Researcher: The target is a DUF6455 domain-containing protein from Roseibium: MGWIDRMNERAALMGRMLETIDAMDPEQQGHSLARGLRTASGNCMNCKNAEACARWLDEHPEGTGMAPEICLNRTLFASWKKN

The starting antibody Fv is: VH: EVQLVESGGGLIQPGGSLRLSCVVSGFSLNENDMSWIRQAPGKGLEWVSVITRYDMTRYADSVKGRFTISRDSSQNTLYLQMNSLRAEDTAVYYCARFRRYISAWGQGTLVTVSS VL: DIQMTQSPSPLSASVGDRVTITCQASQDISYNFNWYQQKPGKAPKLLIHDASKLSAGVPSRFSGSGSGTDFTFTISSLQPEDIATYYCQQDGRPPQTFGGGTKVEIK

Modelled complex:
């Protein structure tokens, strides 16, 4: 798998994570969300746990409240959750 | 039926700006990764930039901070904004579709940076 | 950056000859490796992707092999239309890098 394909895989995993934990509020559009997405993307690109991340997501098809402890974005995504 | 057509090349002085366009047909721009690759006259191939289907962008160190890749999926058009041009940016610029590998290339547009 | 070293360059051969071009990566890139053909005045054309897989419509006289750091491209029987420059390319590690090219000429 080439490096561009790995970037796309990591972006797809990040999108699945945000959906699974219901972390992205559409009303939070703006510059601070855009900066946060750049940070989150960087963390996912550097993450060494992509396979474990994919397995965790497969095990939570109904969703859950919090990212797993292995997720580098756990705290950041928690800050994006509504209330 | 897959086509990539570059335009916007030309002669420009050092420090100037140009915007390259690549109009695509035969595939959806938002479902593919797109790259700019350049070839200086008589030289080999050099990767310049990529934009992924998730709008992630990356740049060669030689152009970082000066070039911006972007796209308008509604117009099936990829762009390369080139600022602060230098003589070493002189090349034919190819638009390329990436899906696991570079599967299709345009015919290129020549950019010449000279006083 | 990963350096891609191609040899030979240039290469002269006769019609019908078996032509072999090698490419060496400075670091392990697994199978993330491609071969392109570029004829004068034309854009490059993909011949082989993932080291050994022939792109659609490419004649079967072209083949590739290798993994890791050492890769080989072969034309089993050189044809006049195969006069071109051939480039290897890795996409396993950023940035993508190309070999310096091998110009194939007919004797």

Modeller: All structures and binding effects here are computed, and none has been checked by experiment.

Researcher: Numbering sequentially along each chain, the first variant is heavy-chain R58->T + F98->Y + R100->D. R58 rests against target W3 and M7, F98 meets target I4, and R100 grazes target D5. What happens?

Modeller: Predicted binding is weaker. Y98 adds a hydrogen bond to target D5, but T58 loses target M7, and D100 puts a negative charge beside that same D5. Repulsion and lost packing probably outweigh the new bond.

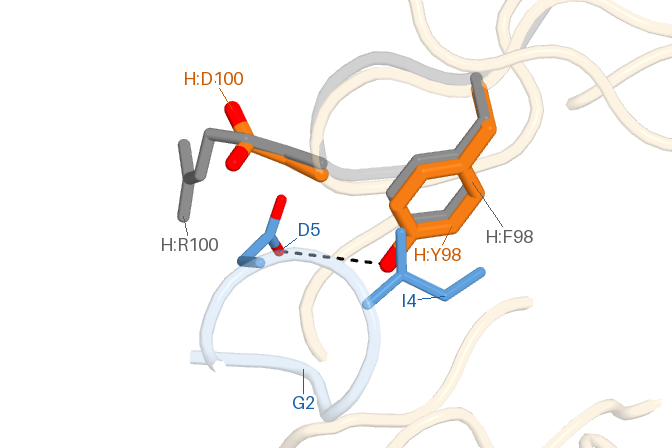
Heavy-chain F98->Y + R100->D near target G2, I4 and D5, with old side chains gray, new ones orange and target residues blue. The close-ups each come from a single predicted structure, whose polar contacts are dashed; the text follows the consensus of the predictions, so the two can differ.

Researcher: What about heavy-chain V50->K + M56->Q + light-chain P94->V? V50 touches target I4, M56 meets target M7, A11 and M45, and P94 lies against target W3.

Modeller: Predicted binding is much weaker, with no reliable placement of the antibody. Putting charged and polar groups against these hydrophobic residues is a plausible cause.

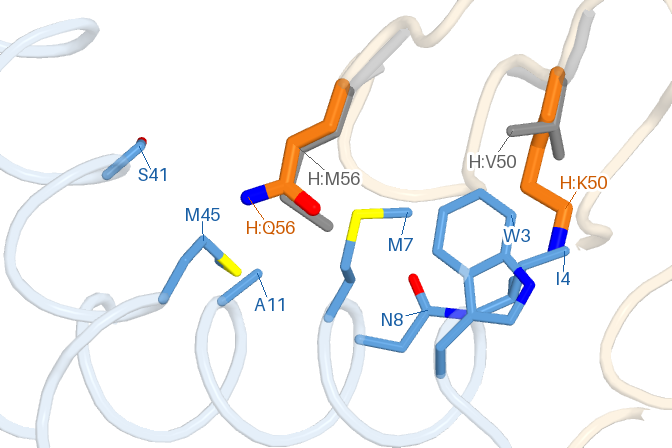
Heavy-chain M56->Q + V50->K overlaid on the earlier pose, near target W3, I4, M7, A11 and M45.

Researcher: And heavy-chain R53->A + Y54->F + light-chain D91->L? R53 touches target N8, Y54 covers target N8, A11 and A12, and D91 shares a backbone hydrogen bond with target W3.

Modeller: This also gives far weaker predicted binding. The pose is too uncertain to show which change is responsible.

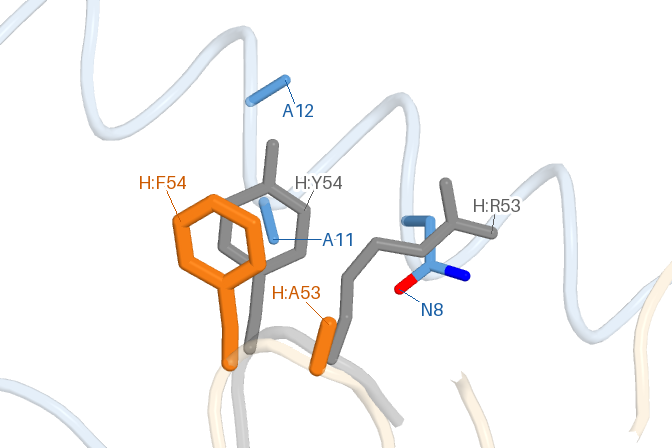
Heavy-chain Y54->F + R53->A overlaid on the earlier pose, beside target N8, A11 and A12.

Researcher: Heavy-chain D33 touches target I4 and hydrogen-bonds to N8, but sits near the target's negatively charged D5. What does D33->N do?

Modeller: It makes predicted binding much weaker and leaves no dependable pose. An amide should relieve the repulsion, so the carboxylate may supply something more valuable, perhaps a better hydrogen bond to target N8.

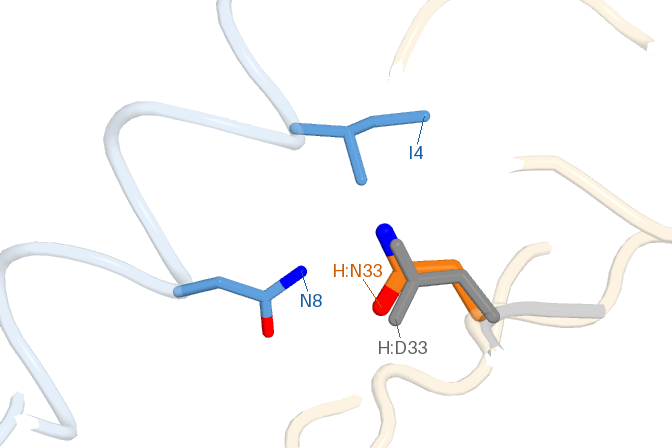
Heavy-chain D33->N overlaid on the earlier pose, beside target I4 and N8.

Researcher: Next is heavy-chain T52->I + light-chain R93->E + P94->E. T52 hydrogen-bonds to target N8, while P94 rests on target W3 and R93 only brushes it.

Modeller: Predicted binding is stronger, and this becomes the current lead. I52 trades the hydrogen bond for packing against target M7 and N8, E93 forms a salt bridge with target R6, and E94 still meets target W3. Heavy-chain Y54 also reaches target M14, and heavy-chain D33 no longer sits close to target D5. Better packing and charge matching may both help, but no single change can take the credit.

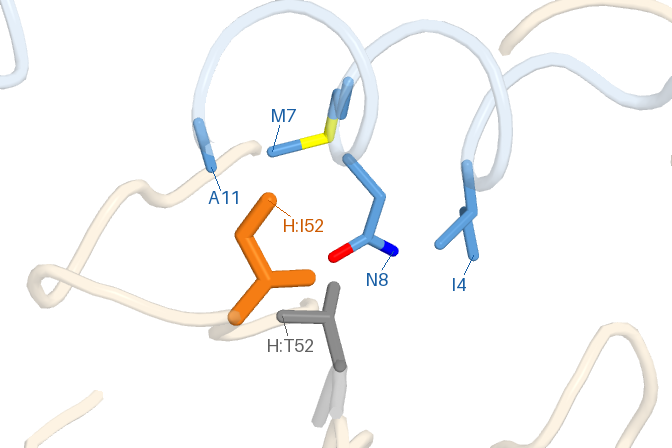
Heavy-chain T52->I with target I4, M7, N8 and A11.

Researcher: In that lead, heavy-chain D55 lies against target L37. How does D55->G fare?

Modeller: Predicted binding weakens. G55 holds no steady contact, and neighbouring heavy-chain Y54 loses target M14 and G15 while picking up N8. Glycine's flexibility may unsettle the loop that positions the tyrosine.

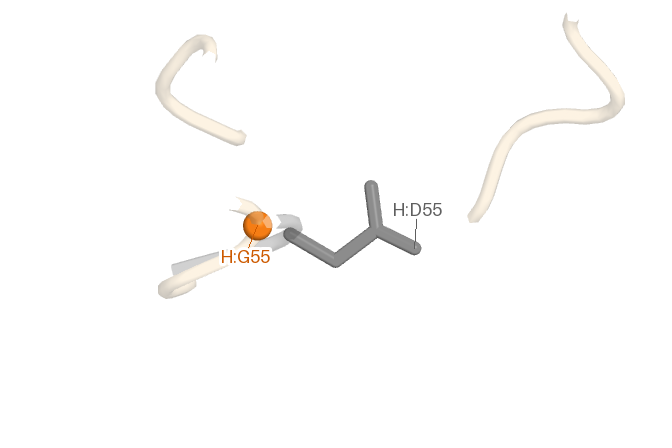
Heavy-chain D55->G, with the old binder overlaid on the new pose and no target residue close enough to draw.

Researcher: Heavy-chain M56 now touches target A11, S41 and M45. What about M56->I?

Modeller: Predicted binding is about the same, so M56 stays. Of those partners, the shorter, branched isoleucine keeps only S41, and heavy-chain Y54 loses some contacts too. The contacts don't explain why this costs so little.

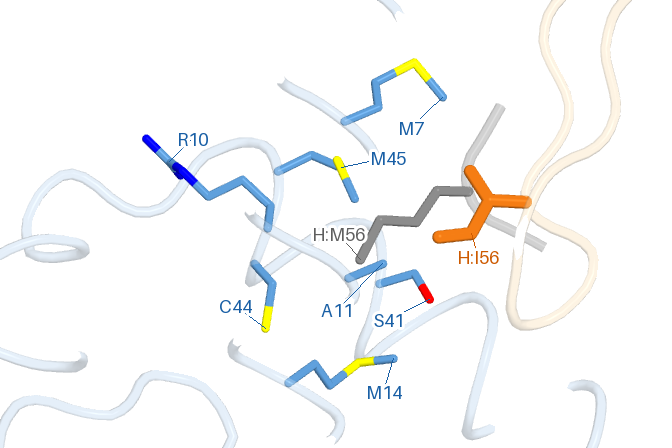
Heavy-chain M56->I among target residues including A11, S41 and M45.

Researcher: And heavy-chain Y54->L? The tyrosine spans target A11, M14, G15, P26 and L37, with a backbone hydrogen bond to target S41.

Modeller: The variant has weaker predicted binding. Leucine retains only target A11, suggesting that it cannot cover this surface as a broad aromatic ring does.

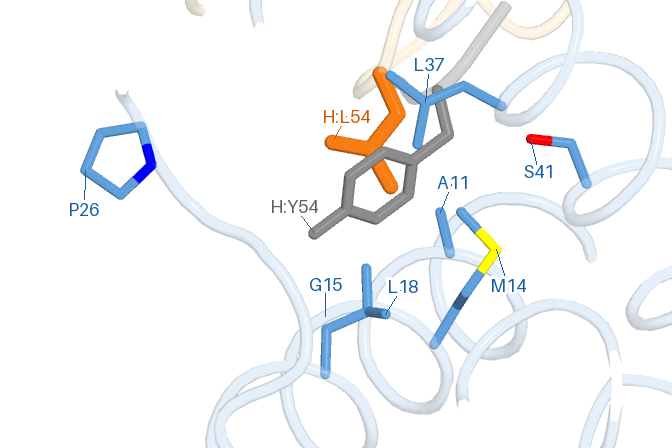
Heavy-chain Y54->L with target A11, M14, G15, L18, P26, L37 and S41.

Researcher: Light-chain D91 bonds backbone to backbone with target W3. What follows from D91->V?

Modeller: Stronger predicted binding, so V91 joins the current lead. The backbone bond persists, heavy-chain D33 regains target I4, and heavy-chain Y54 adds packing and a backbone hydrogen bond with target E27. The benefit looks indirect, possibly from removing a charge at the interface and letting the antibody settle differently.

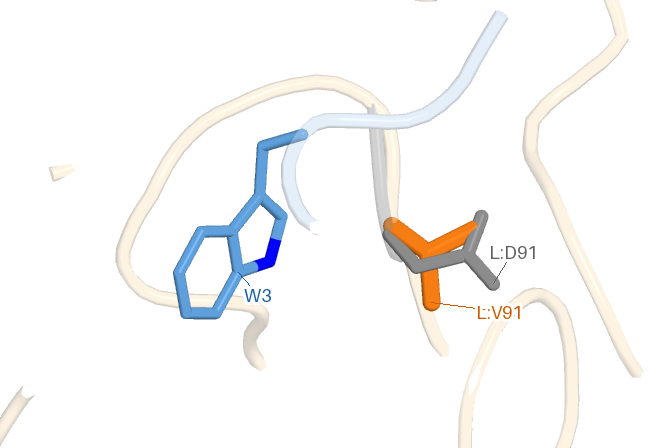
Light-chain D91->V beside target W3.

Researcher: Consider heavy-chain V50->D + D55->E + R58->G. V50 and R58 both touch target W3 and M7, R58 also reaches target M45, and D55 now hydrogen-bonds to target H31.

Modeller: Binding is predicted to be far weaker, and no trustworthy pose emerges. Aspartate probably buries a charge against the hydrophobic patch, while glycine removes a side chain covering it.

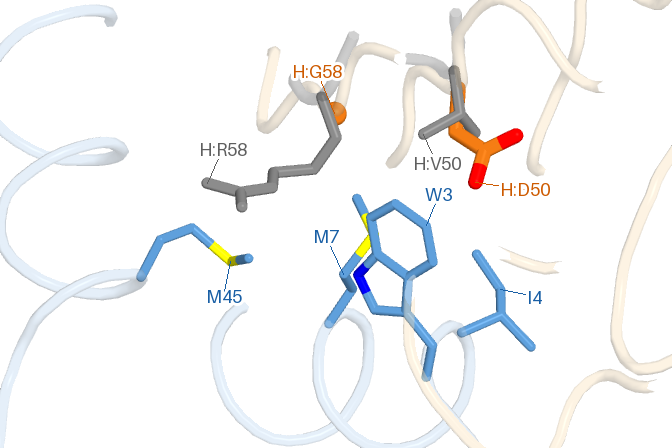
Heavy-chain R58->G + V50->D with target W3, I4, M7 and M45.

Researcher: Light-chain E93 makes the salt bridge with target R6. What does E93->G do?

Modeller: Predicted binding is essentially unchanged, and the lead keeps E93. Glycine only skims target W3 and R6, so the bridge seems to contribute little, perhaps because water competes for both charges.

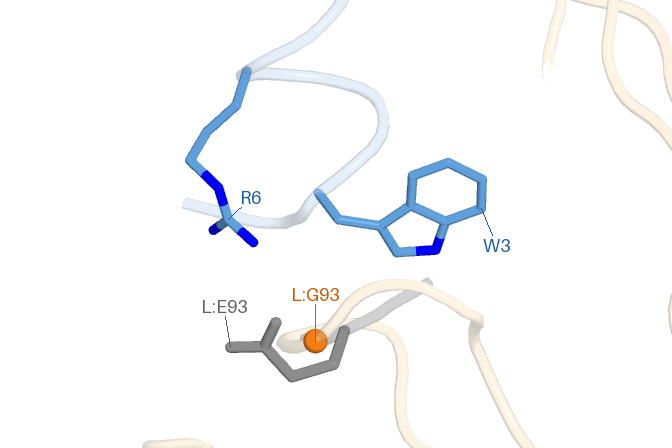
Light-chain E93->G beside target W3 and R6.

Researcher: And heavy-chain F98->I, where the ring rests on target I4?

Modeller: There is little difference in predicted binding, so F98 remains. Isoleucine also meets target I4, although heavy-chain D33 loses that contact. A nonaromatic hydrophobic side chain apparently suffices.

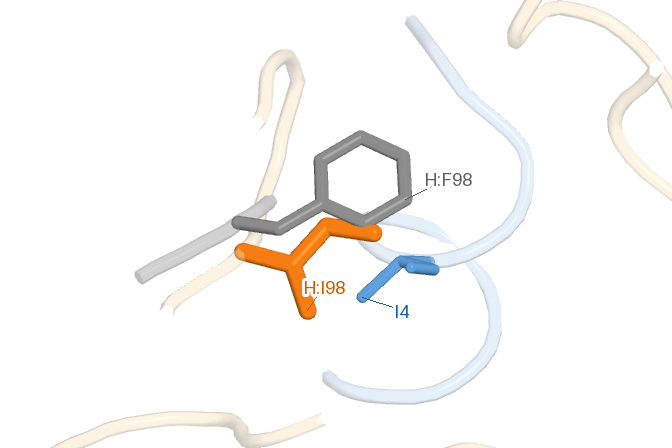
Heavy-chain F98->I beside target I4.

Researcher: How about heavy-chain Y54->F + R58->H + light-chain E93->G? Y54 now also covers target L18 and hydrogen-bonds to target D25. R58 touches target W3, M7 and M45, and E93 pairs with target R6.

Modeller: Predicted binding becomes much weaker. F54 keeps most of the packing but loses target P26 and, lacking a hydroxyl, the D25 bond. H58 loses target M45, and the salt bridge goes. Since E93->G alone is tolerated, the heavy-chain changes are the likelier causes, though their effects cannot be separated.

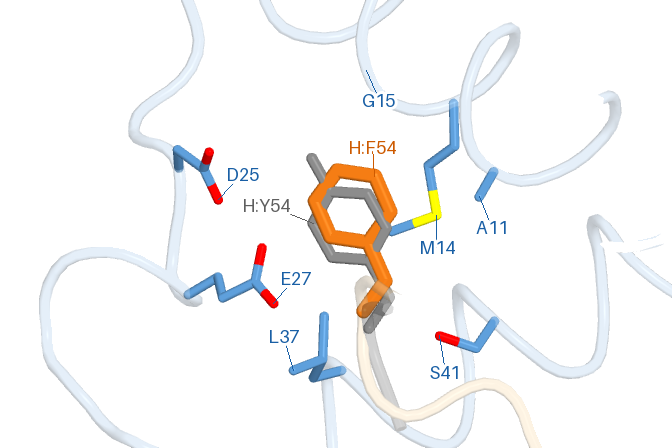
Heavy-chain Y54->F with target A11, M14, G15, D25, E27, L37 and S41.

Researcher: Take heavy-chain Y54->M + light-chain G92->I + E94->S. Y54 has that same broad footprint, G92's backbone hydrogen-bonds to target R6, and E94 touches target W3.

Modeller: Again, predicted binding is far weaker. M54 holds only target M14 and G15. Both light-chain positions keep their contacts, and I92 adds a backbone bond to target W3. That points toward the lost ring, although replacing glycine could also strain the light-chain loop.

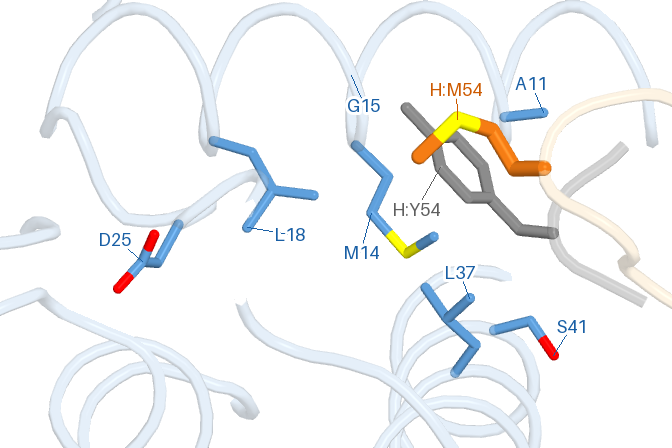
Heavy-chain Y54->M with target A11, M14, G15, L18, D25, L37 and S41.

Researcher: Heavy-chain D33 touches target I4 and hydrogen-bonds to target N8. What comes of D33->L?

Modeller: Much weaker predicted binding. Leucine touches both but cannot make the hydrogen bond, and heavy-chain R99 loses its salt bridge with target D5. Given the asparagine result, the carboxylate may both engage target N8 and help position that arginine.

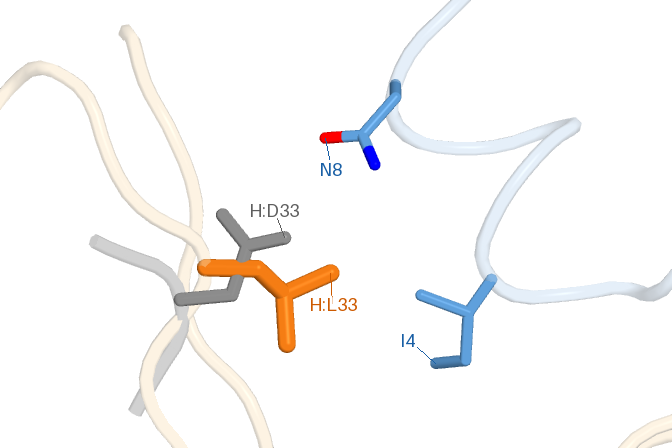
Heavy-chain D33->L beside target I4 and N8.

Researcher: What about heavy-chain R99->Y + light-chain V91->Q + P95->K? R99 pairs with target D5 and touches N8, V91 bonds to target W3's backbone, and P95 grazes that tryptophan.

Modeller: Predicted binding is far weaker, so the current lead stands. Losing the charge pair could contribute, but with no credible pose the cause stays uncertain.

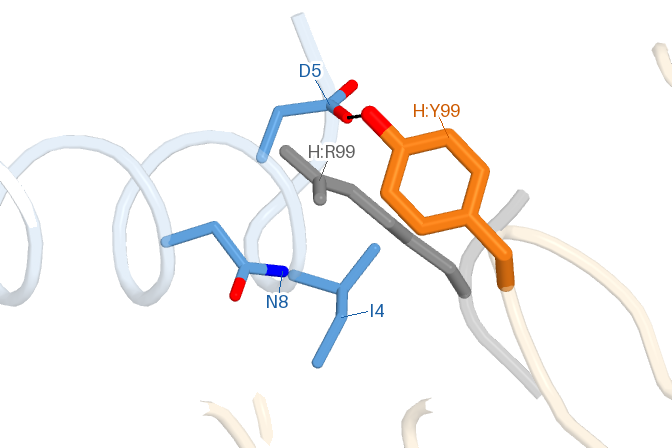
Heavy-chain R99->Y with target I4, D5 and N8.

Researcher: Which design comes out best?

Modeller: The one carrying heavy-chain T52->I + light-chain D91->V + R93->E + P94->E. Its interface is modelled with confidence, and its predicted binding is much stronger than the starting design's.

Its sequence is: VH: EVQLVESGGGLIQPGGSLRLSCVVSGFSLNENDMSWIRQAPGKGLEWVSVIIRYDMTRYADSVKGRFTISRDSSQNTLYLQMNSLRAEDTAVYYCARFRRYISAWGQGTLVTVSS VL: DIQMTQSPSPLSASVGDRVTITCQASQDISYNFNWYQQKPGKAPKLLIHDASKLSAGVPSRFSGSGSGTDFTFTISSLQPEDIATYYCQQVGEEPQTFGGGTKVEIK

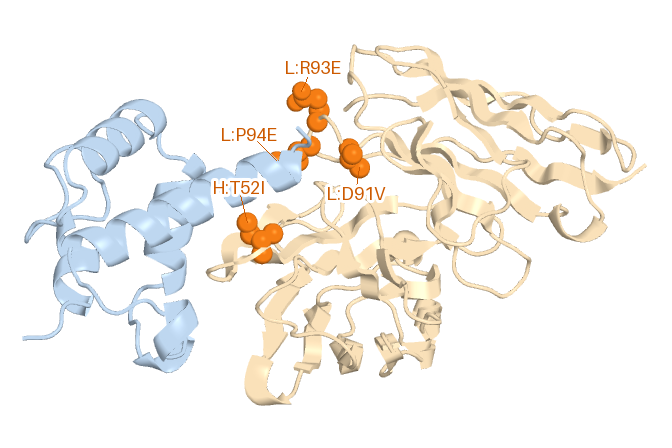
The final complex, with the target pale blue, the binder pale orange and side chains that differ from the start as orange spheres.

Researcher: What does this target want from a binder?

Modeller: The predictions favor nonpolar packing around target W3, I4 and M7, supplied by heavy-chain W47, V50, I52, the long R58 side chain and either phenylalanine or isoleucine at 98. The backbone of light-chain 91 and 92 bonds to target W3 and R6, with valine preferred over aspartate at 91.

They also favor tyrosine at heavy-chain 54, its ring covering the target surface around M14 and its hydroxyl reaching target D25. Aspartate suits heavy-chain 33, facing target N8, while heavy-chain R99 and R100 complement target D5. Heavy-chain 56 tolerates isoleucine, and light-chain 93 tolerates glycine.

In the heavy chain, they argue against neutralizing D33, removing the Y54 ring or putting glycine at 55. Less certainly, because those changes come in combinations, they disfavor a charge at 50, a shorter side chain at 58 and an acidic residue at 100.